Probable Rubredoxin-1 from Methanocaldococcus jannaschii posed a problem of mixed chemistry. Its amino-terminal strand offered backbone hydrogen bonds to a partner, but lined them with both hydrophobic and charged side chains, all of which a 94-residue minibinder had to accommodate.

Target sequence: MVELKIACKLDGSCEKPRYRKYKCKVCGWVYDPLKGDPSQNIPPKTPFEELPDTWICPVCRGKVGKESFEPLDEWVEFDE

Starting binder: GYEIIILRRLGTRLYYANVYNEDGYEVIEFRPEETPNGTIKAKVWKLDVPPSDYKSVYEYGSGEEYYSEVGTVEADSLREFMRVVVAKVREILQ

Predicted structure:
């Protein structure tokens, strides 16, 4: 399974990298990697897979970590 | 024209790429390697037979004998990896 796709042509033109959004299975809050999560000092343009293992759902708080999130078939584009 | 698809394996920093000709056959693979310092590295493999004789619809190493390692690319960032992959493909196809 891949978290990043970029299509390029031989002329050097490439699409911007695409990153998945993730949804909390408990409360439905959506992690948008373009926005990050300021409440836990996660800057904009942070892929979900780069979130620290200690990161938690900012709505549920407590025991709802990354393992309770599922990838969406919804993508955002950004360059690092 | 050719299509170059650059990918990252879920949950890793392993970047790779697959290259498809105008007919949709896979003809070049950039196979990722782990590095001790986190530098992006991939070995470059090229299909040695005409694509019409070997369709690249495979899931396992059943077609591995038809590829040859023809190079290596390295990059310190995704942006650089995109550039060096395209450049290597142009070099191989010329």
């Amino acid at each position: 399974m891949v978290e990043l796709k970029i299509a390029c042509k031989l002329d050097g033109s490439c699409e911007k990298p695409r990153y998945r959004k993730y949804k909390c299975k408990v409360c439905g809050w959506v992690y948008d990697p373009l926005k990050g999560d300021p409440s836990q000092n996660i800057p904009p343009k942070t892929p979900f897979e780069e979130l620290p293992d200690t990161w938690i759902c900012p709505v549920c708080r407590g025991k709802v970590g990354k393992e309770s999130f599922e990838p969406l078939d919804e993508w955002v584009e950004f360059d690092e | 024209g050719y299509e170059i698809i650059i990918l990252r394996r879920l949950g890793t920093r392993l970047y790779y790429a697959n290259v498809y000709n105008e007919d949709g056959y896979e003809v070049i693979e950039f196979r990722p390697e782990e590095t001790p310092n986190g530098t992006i590295k991939a070995k470059v493999w090229k299909l040695d037979v005409p694509p019409s004789d070997y369709k690249s619809v495979y899931e396992y190493g059943s077609g591995e004998e038809y590829y040859s390692e023809v190079g290596t690319v390295e990059a310190d960032s995704l942006r650089e990896f995109m550039r060096v992959v395209v450049a290597k493909v142009r070099e191989i196809l010329q």

All structures and binding effects described here came from computation, not experiment. At the start, the binder's first strand paired with the target's strand, while its second helix lay against target Leu4, Ile6, Cys8 and Leu10. Each mutant was made from, and compared with, the best design so far, called the parent sequence.

## Mutant 1: loop and helix

Gly11Gln/Leu93Ile yielded a binder predicted to match the parent sequence, which was retained. Binder Gln11 made a backbone hydrogen bond to target Glu3, which glycine had only grazed, but binder Arg8 lost its salt bridge to that glutamate. Ile93 covered target Leu10 as leucine had.

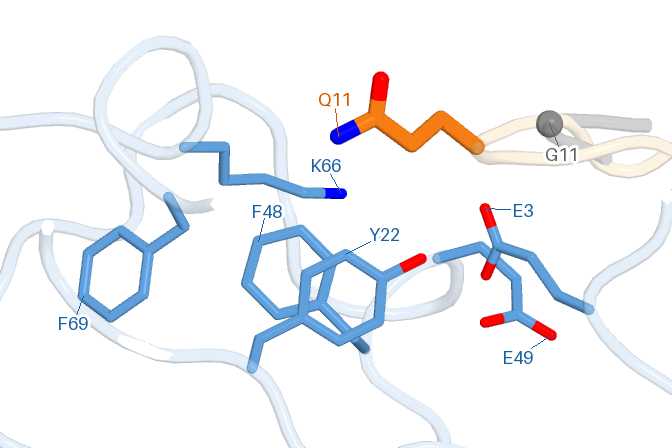
Gly11Gln is shown near target Glu3 and Glu49, with the old side chain gray, the new one orange and target residues blue. These views use one predicted model apiece and draw its polar contacts as dashes; only those that persist from model to model count as bonds in the text.

## Mutant 2: polar strand residues

Next to the parent sequence, Ile6Gln/Arg8Thr/Arg13Asn was predicted to bind worse and was dropped. Binder Ile6 had paired with target Ile6, and binder Arg8 had formed salt bridges with target Glu3 and Glu50; Arg13 had no steady partner. The mutant could not be placed reliably on the target. Lost hydrophobic surface and positive charge were plausible causes, but could not be separated.

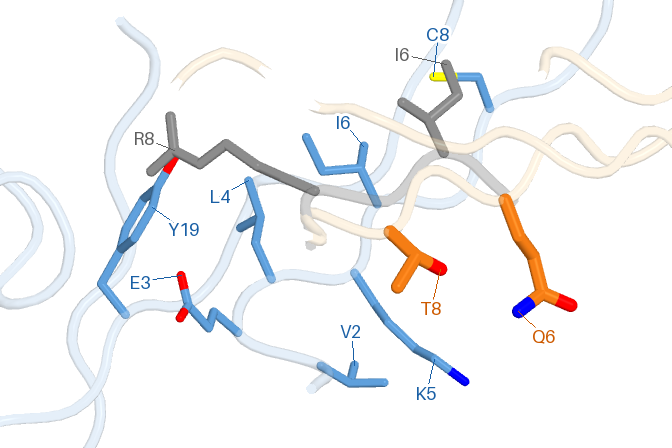
Arg8Thr and Ile6Gln are shown with target Glu3, Leu4 and Ile6.

## Mutant 3: position 89

With Val89Ala, predicted binding improved slightly, and the replacement was kept. Valine in the binder's second helix had rested against target Leu10, which alanine scarcely reached. Binder Ile4 now met that leucine, suggesting that the smaller side chain let it settle toward the strand.

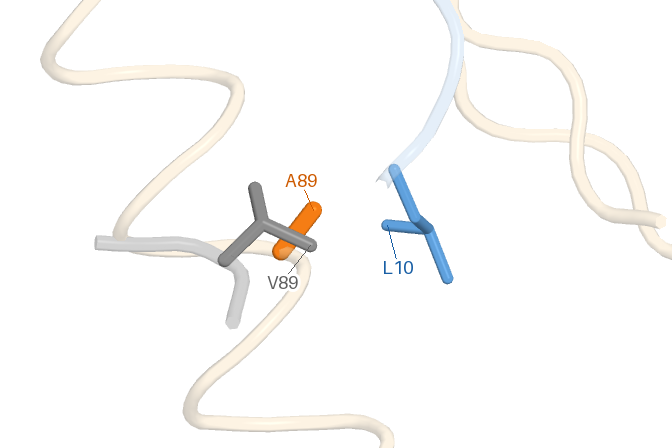
Val89Ala is shown beside target Leu10.

## Mutant 4: two lysines and a tyrosine

When Leu10Lys/Trp45Tyr/Ser56Lys was applied, modelled binding probably went down, and the parent sequence stood. In the loop after the first strand, binder Lys10 kept the backbone hydrogen bond to target Met1 but lost leucine's contact with target Tyr22. A charge may have suited this partly hydrophobic patch poorly. Binder positions 45 and 56 had no steady target contact.

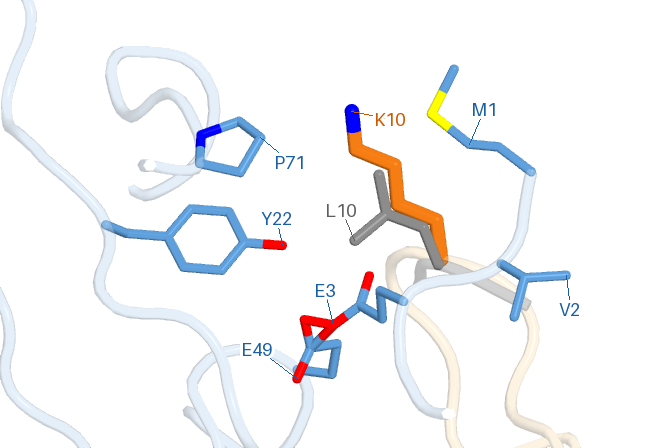
Leu10Lys is shown with target Met1, Glu3 and Tyr22.

## Mutant 5: branched side chains

The Leu10Ile/Ile92Val mutant was expected to bind about as strongly as the parent sequence and was not kept. Binder Ile10 held target Met1 and Glu3, exchanging Tyr22 for Val2, Arg20 and Pro71. Neither residue at binder position 92 engaged the target steadily.

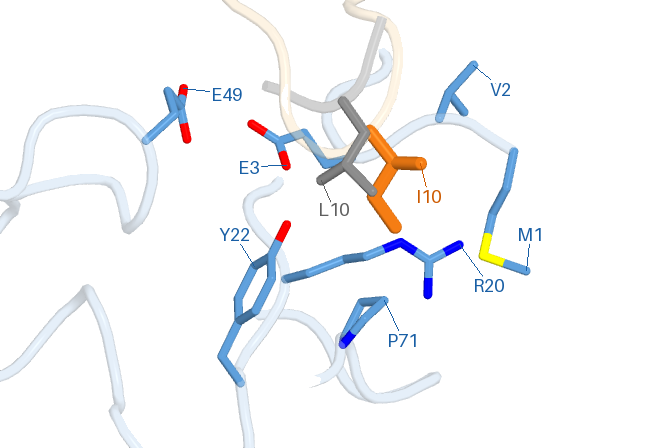
Leu10Ile is shown among target Met1, Val2, Arg20 and Pro71.

## Mutant 6: two acids and an isoleucine

The model indicated that Leu7Glu/Arg9Asp/Leu10Ile greatly strengthened the interface, and this became the parent sequence. Binder Glu7 lay against target Val2 and Lys5, as leucine had, while Asp9, like arginine, only brushed the target's first residues. Binder Ile10 gained target Val2 and Pro71 in place of Tyr22. An acid beside target Lys5 may have improved charge complementarity, although no salt bridge appeared and the three contributions were not separated here.

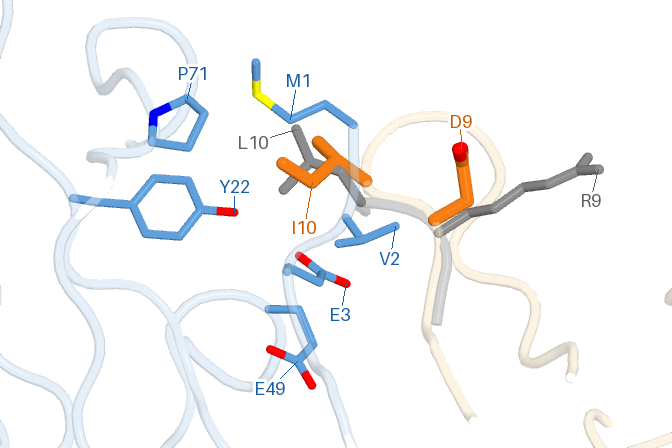
Leu10Ile and Arg9Asp are shown with target Met1, Val2, Glu3 and Pro71.

## Mutant 7: positions 6 and 78

Ile6Phe/Leu78Ile gave a binder computed to be equivalent to the parent sequence and was set aside. Binder Phe6 preserved the backbone pairing and added packing against target Ile6 and Cys8. In the helix, Ile78 lost target Leu4 and nearly lost target Ile6, so gains and losses may have cancelled.

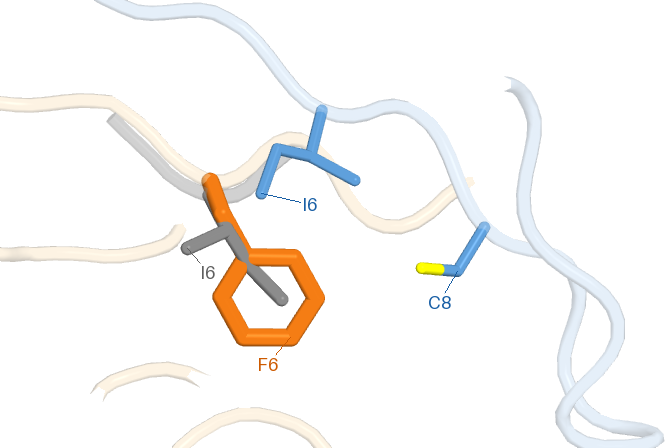
Ile6Phe is shown opposite target Ile6 and Cys8.

## Mutant 8: two isoleucines

Compared with the parent sequence, Tyr15Ile/Leu78Ile was predicted to bind equally well and was not adopted. On the binder's second strand, Ile15 lost tyrosine's contact with target Leu4; Ile78 kept that leucine but released target Ile6. These contacts seemed dispensable or compensated, perhaps by new salt bridges such as binder Arg79 to target Asp79.

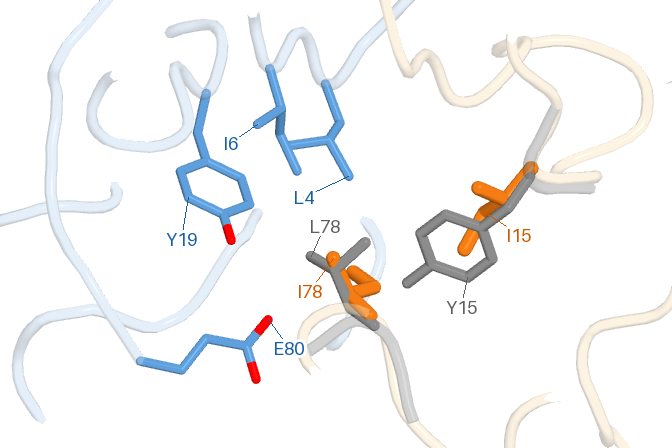
Leu78Ile and Tyr15Ile are shown with target Leu4 and Ile6.

## Mutant 9: three scattered positions

For Glu34Pro/Tyr58His/Thr72Ser, computed binding improved slightly, and all three were carried forward. These binder positions, in a loop, the first helix and the fifth strand, had no steady target contact before or after. Binder Ile6 regained packing against target Ile6, but the contacts offered no direct explanation.

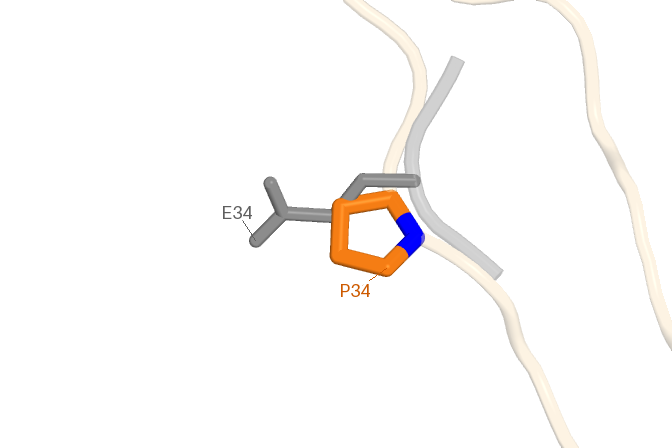
Glu34Pro is shown with no target residue close enough to draw.

## Mutant 10: basic side chains

When Gly11Lys/Lys43Arg was applied, predicted binding went up, giving a new parent sequence. Neither the loop position 11 nor the strand position 43 of the binder held the target, though neighbouring Ile10 gained target Tyr22. Replacing glycine may have restrained the loop, but the earlier mutant containing Gln11 had brought no gain, so the cause remained uncertain.

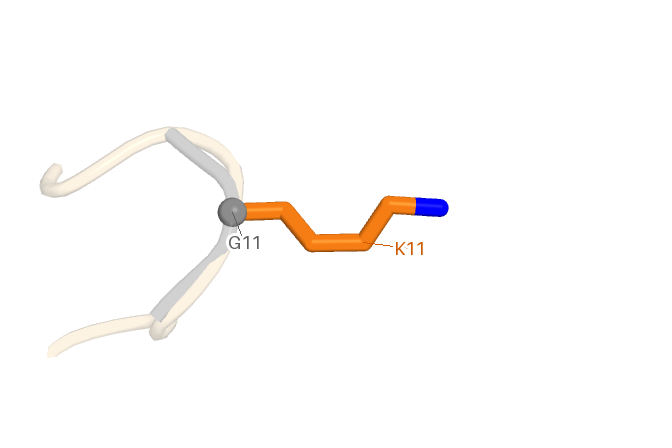
Gly11Lys is shown with no target residue close enough to draw.

## Mutant 11: positions 3, 7 and 10

The Glu3Met/Glu7Tyr/Ile10His mutant was expected to bind far less strongly and was discarded. Binder position 3 remained marginal to the interface, while Tyr7 lost target Lys5. Binder His10 hydrogen-bonded to target Glu3 and Tyr22 but lost Pro71. The new polar bonds apparently could not repay the loss of an acid near lysine, of aliphatic packing, or of both.

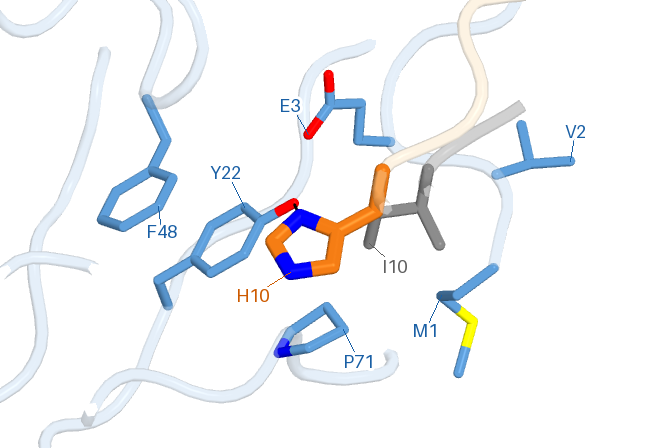
Ile10His is shown with target Glu3, Tyr22 and Pro71.

## Mutant 12: position 90

In the model, Arg90Lys left the interface about as strong, and the parent sequence was retained. Arginine in the binder's second helix had hydrogen-bonded to the backbone of target Leu10; lysine leaned against that residue instead. The hydrogen bond therefore appeared replaceable.

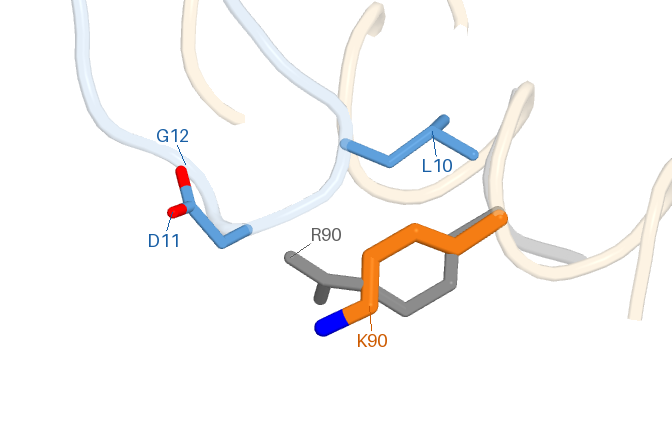
Arg90Lys is shown near target Leu10, Asp11 and Gly12.

## Mutant 13: position 8

Arg8His yielded a binder predicted to be far looser and was rejected. Binder His8 preserved the backbone pairing with target Glu3 and Leu4, but the salt bridge to Glu3 became a hydrogen bond. Shorter and mostly neutral, histidine presumably complemented this acidic region less well, even though binder Arg13 gained a salt bridge to target Glu49.

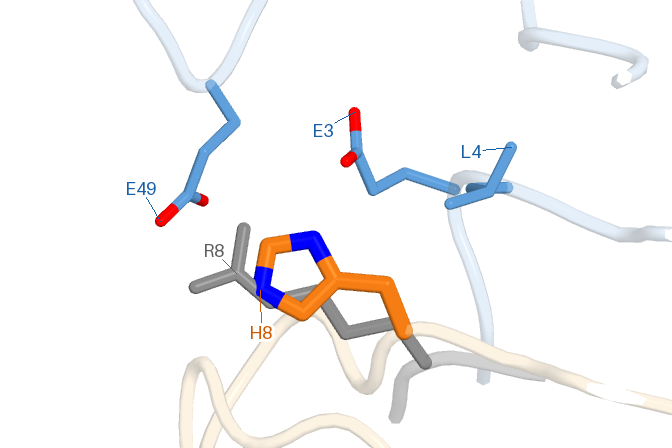
Arg8His is shown with target Glu3, Leu4 and Glu49.

## Mutant 14: positions 4, 7 and 10

Beside the parent sequence, Ile4Val/Glu7Arg/Ile10Lys bound far worse in the prediction and was dropped. Binder Val4 no longer reached target Leu10, Arg7 brought positive charge close to target Lys5, and Lys10 lost target Tyr22 and Pro71. Both repulsion and reduced packing may have contributed.

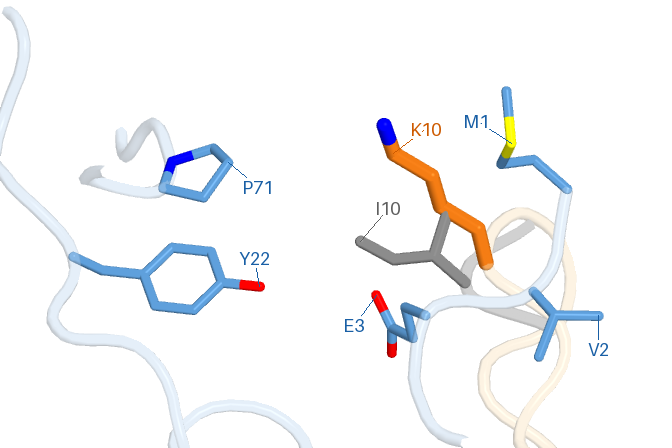
Ile10Lys is shown with target Met1, Tyr22 and Pro71.

## Mutant 15: position 10

With Ile10Leu, predicted binding worsened greatly, and isoleucine stayed. Binder Leu10 kept target Met1, Glu3 and Pro71 but traded Tyr22 for Val2, a change that did not readily explain so large an effect. Isoleucine's branching near the backbone may have suited this loop. Since Leu10Ile/Ile92Val had been neutral, that advantage either depended on later replacements or had been masked by Val92.

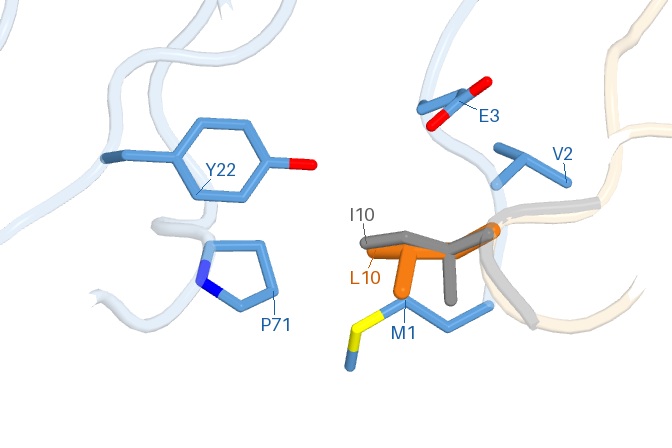
Ile10Leu is shown with target Val2, Tyr22 and Pro71.

## The resulting binder

The best design was mutant 10, predicted to bind far better than the start. It combined Leu7Glu/Arg9Asp/Leu10Ile with Val89Ala, Glu34Pro/Tyr58His/Thr72Ser and Gly11Lys/Lys43Arg.

Final binder: GYEIIIERDIKTRLYYANVYNEDGYEVIEFRPEPTPNGTIKARVWKLDVPPSDYKSVHEYGSGEEYYSEVGSVEADSLREFMRVVVAKAREILQ

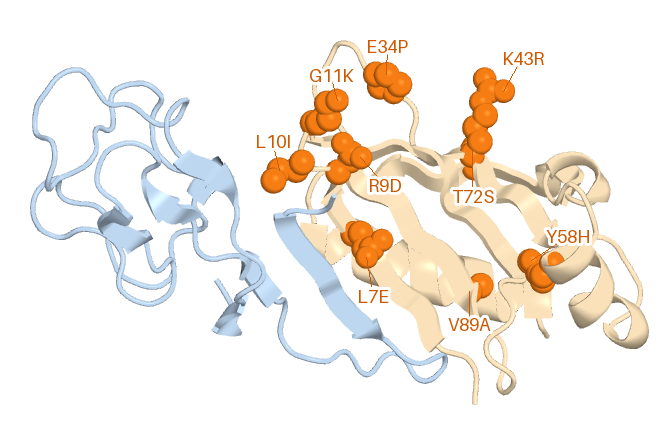
The final complex is shown with the target pale blue, the binder pale orange and side chains that differ from the start as orange spheres.

The predictions favored a binder whose positions 4, 6, 8 and 10 paired by backbone hydrogen bonds along the target from Cys8 to Met1. The clearest side-chain preferences were arginine at binder position 8, beside target Glu3, and, in the final sequence context, isoleucine at 10, against target Met1, Tyr22 and Pro71. Glutamate at binder position 7, beside target Lys5, also appeared favorable, though it was only tested in combination.

Hydrophobic residues on the binder's first strand and second helix covered target Leu4, Ile6 and Leu10, and the helix tolerated conservative changes at 78, 90 and 93, with a slight preference for alanine over valine at 89. The predictions disfavored histidine at binder position 8 and leucine at 10, along with combinations that put neutral polar residues at 6 and 8, arginine or tyrosine at 7, or lysine or histidine at 10.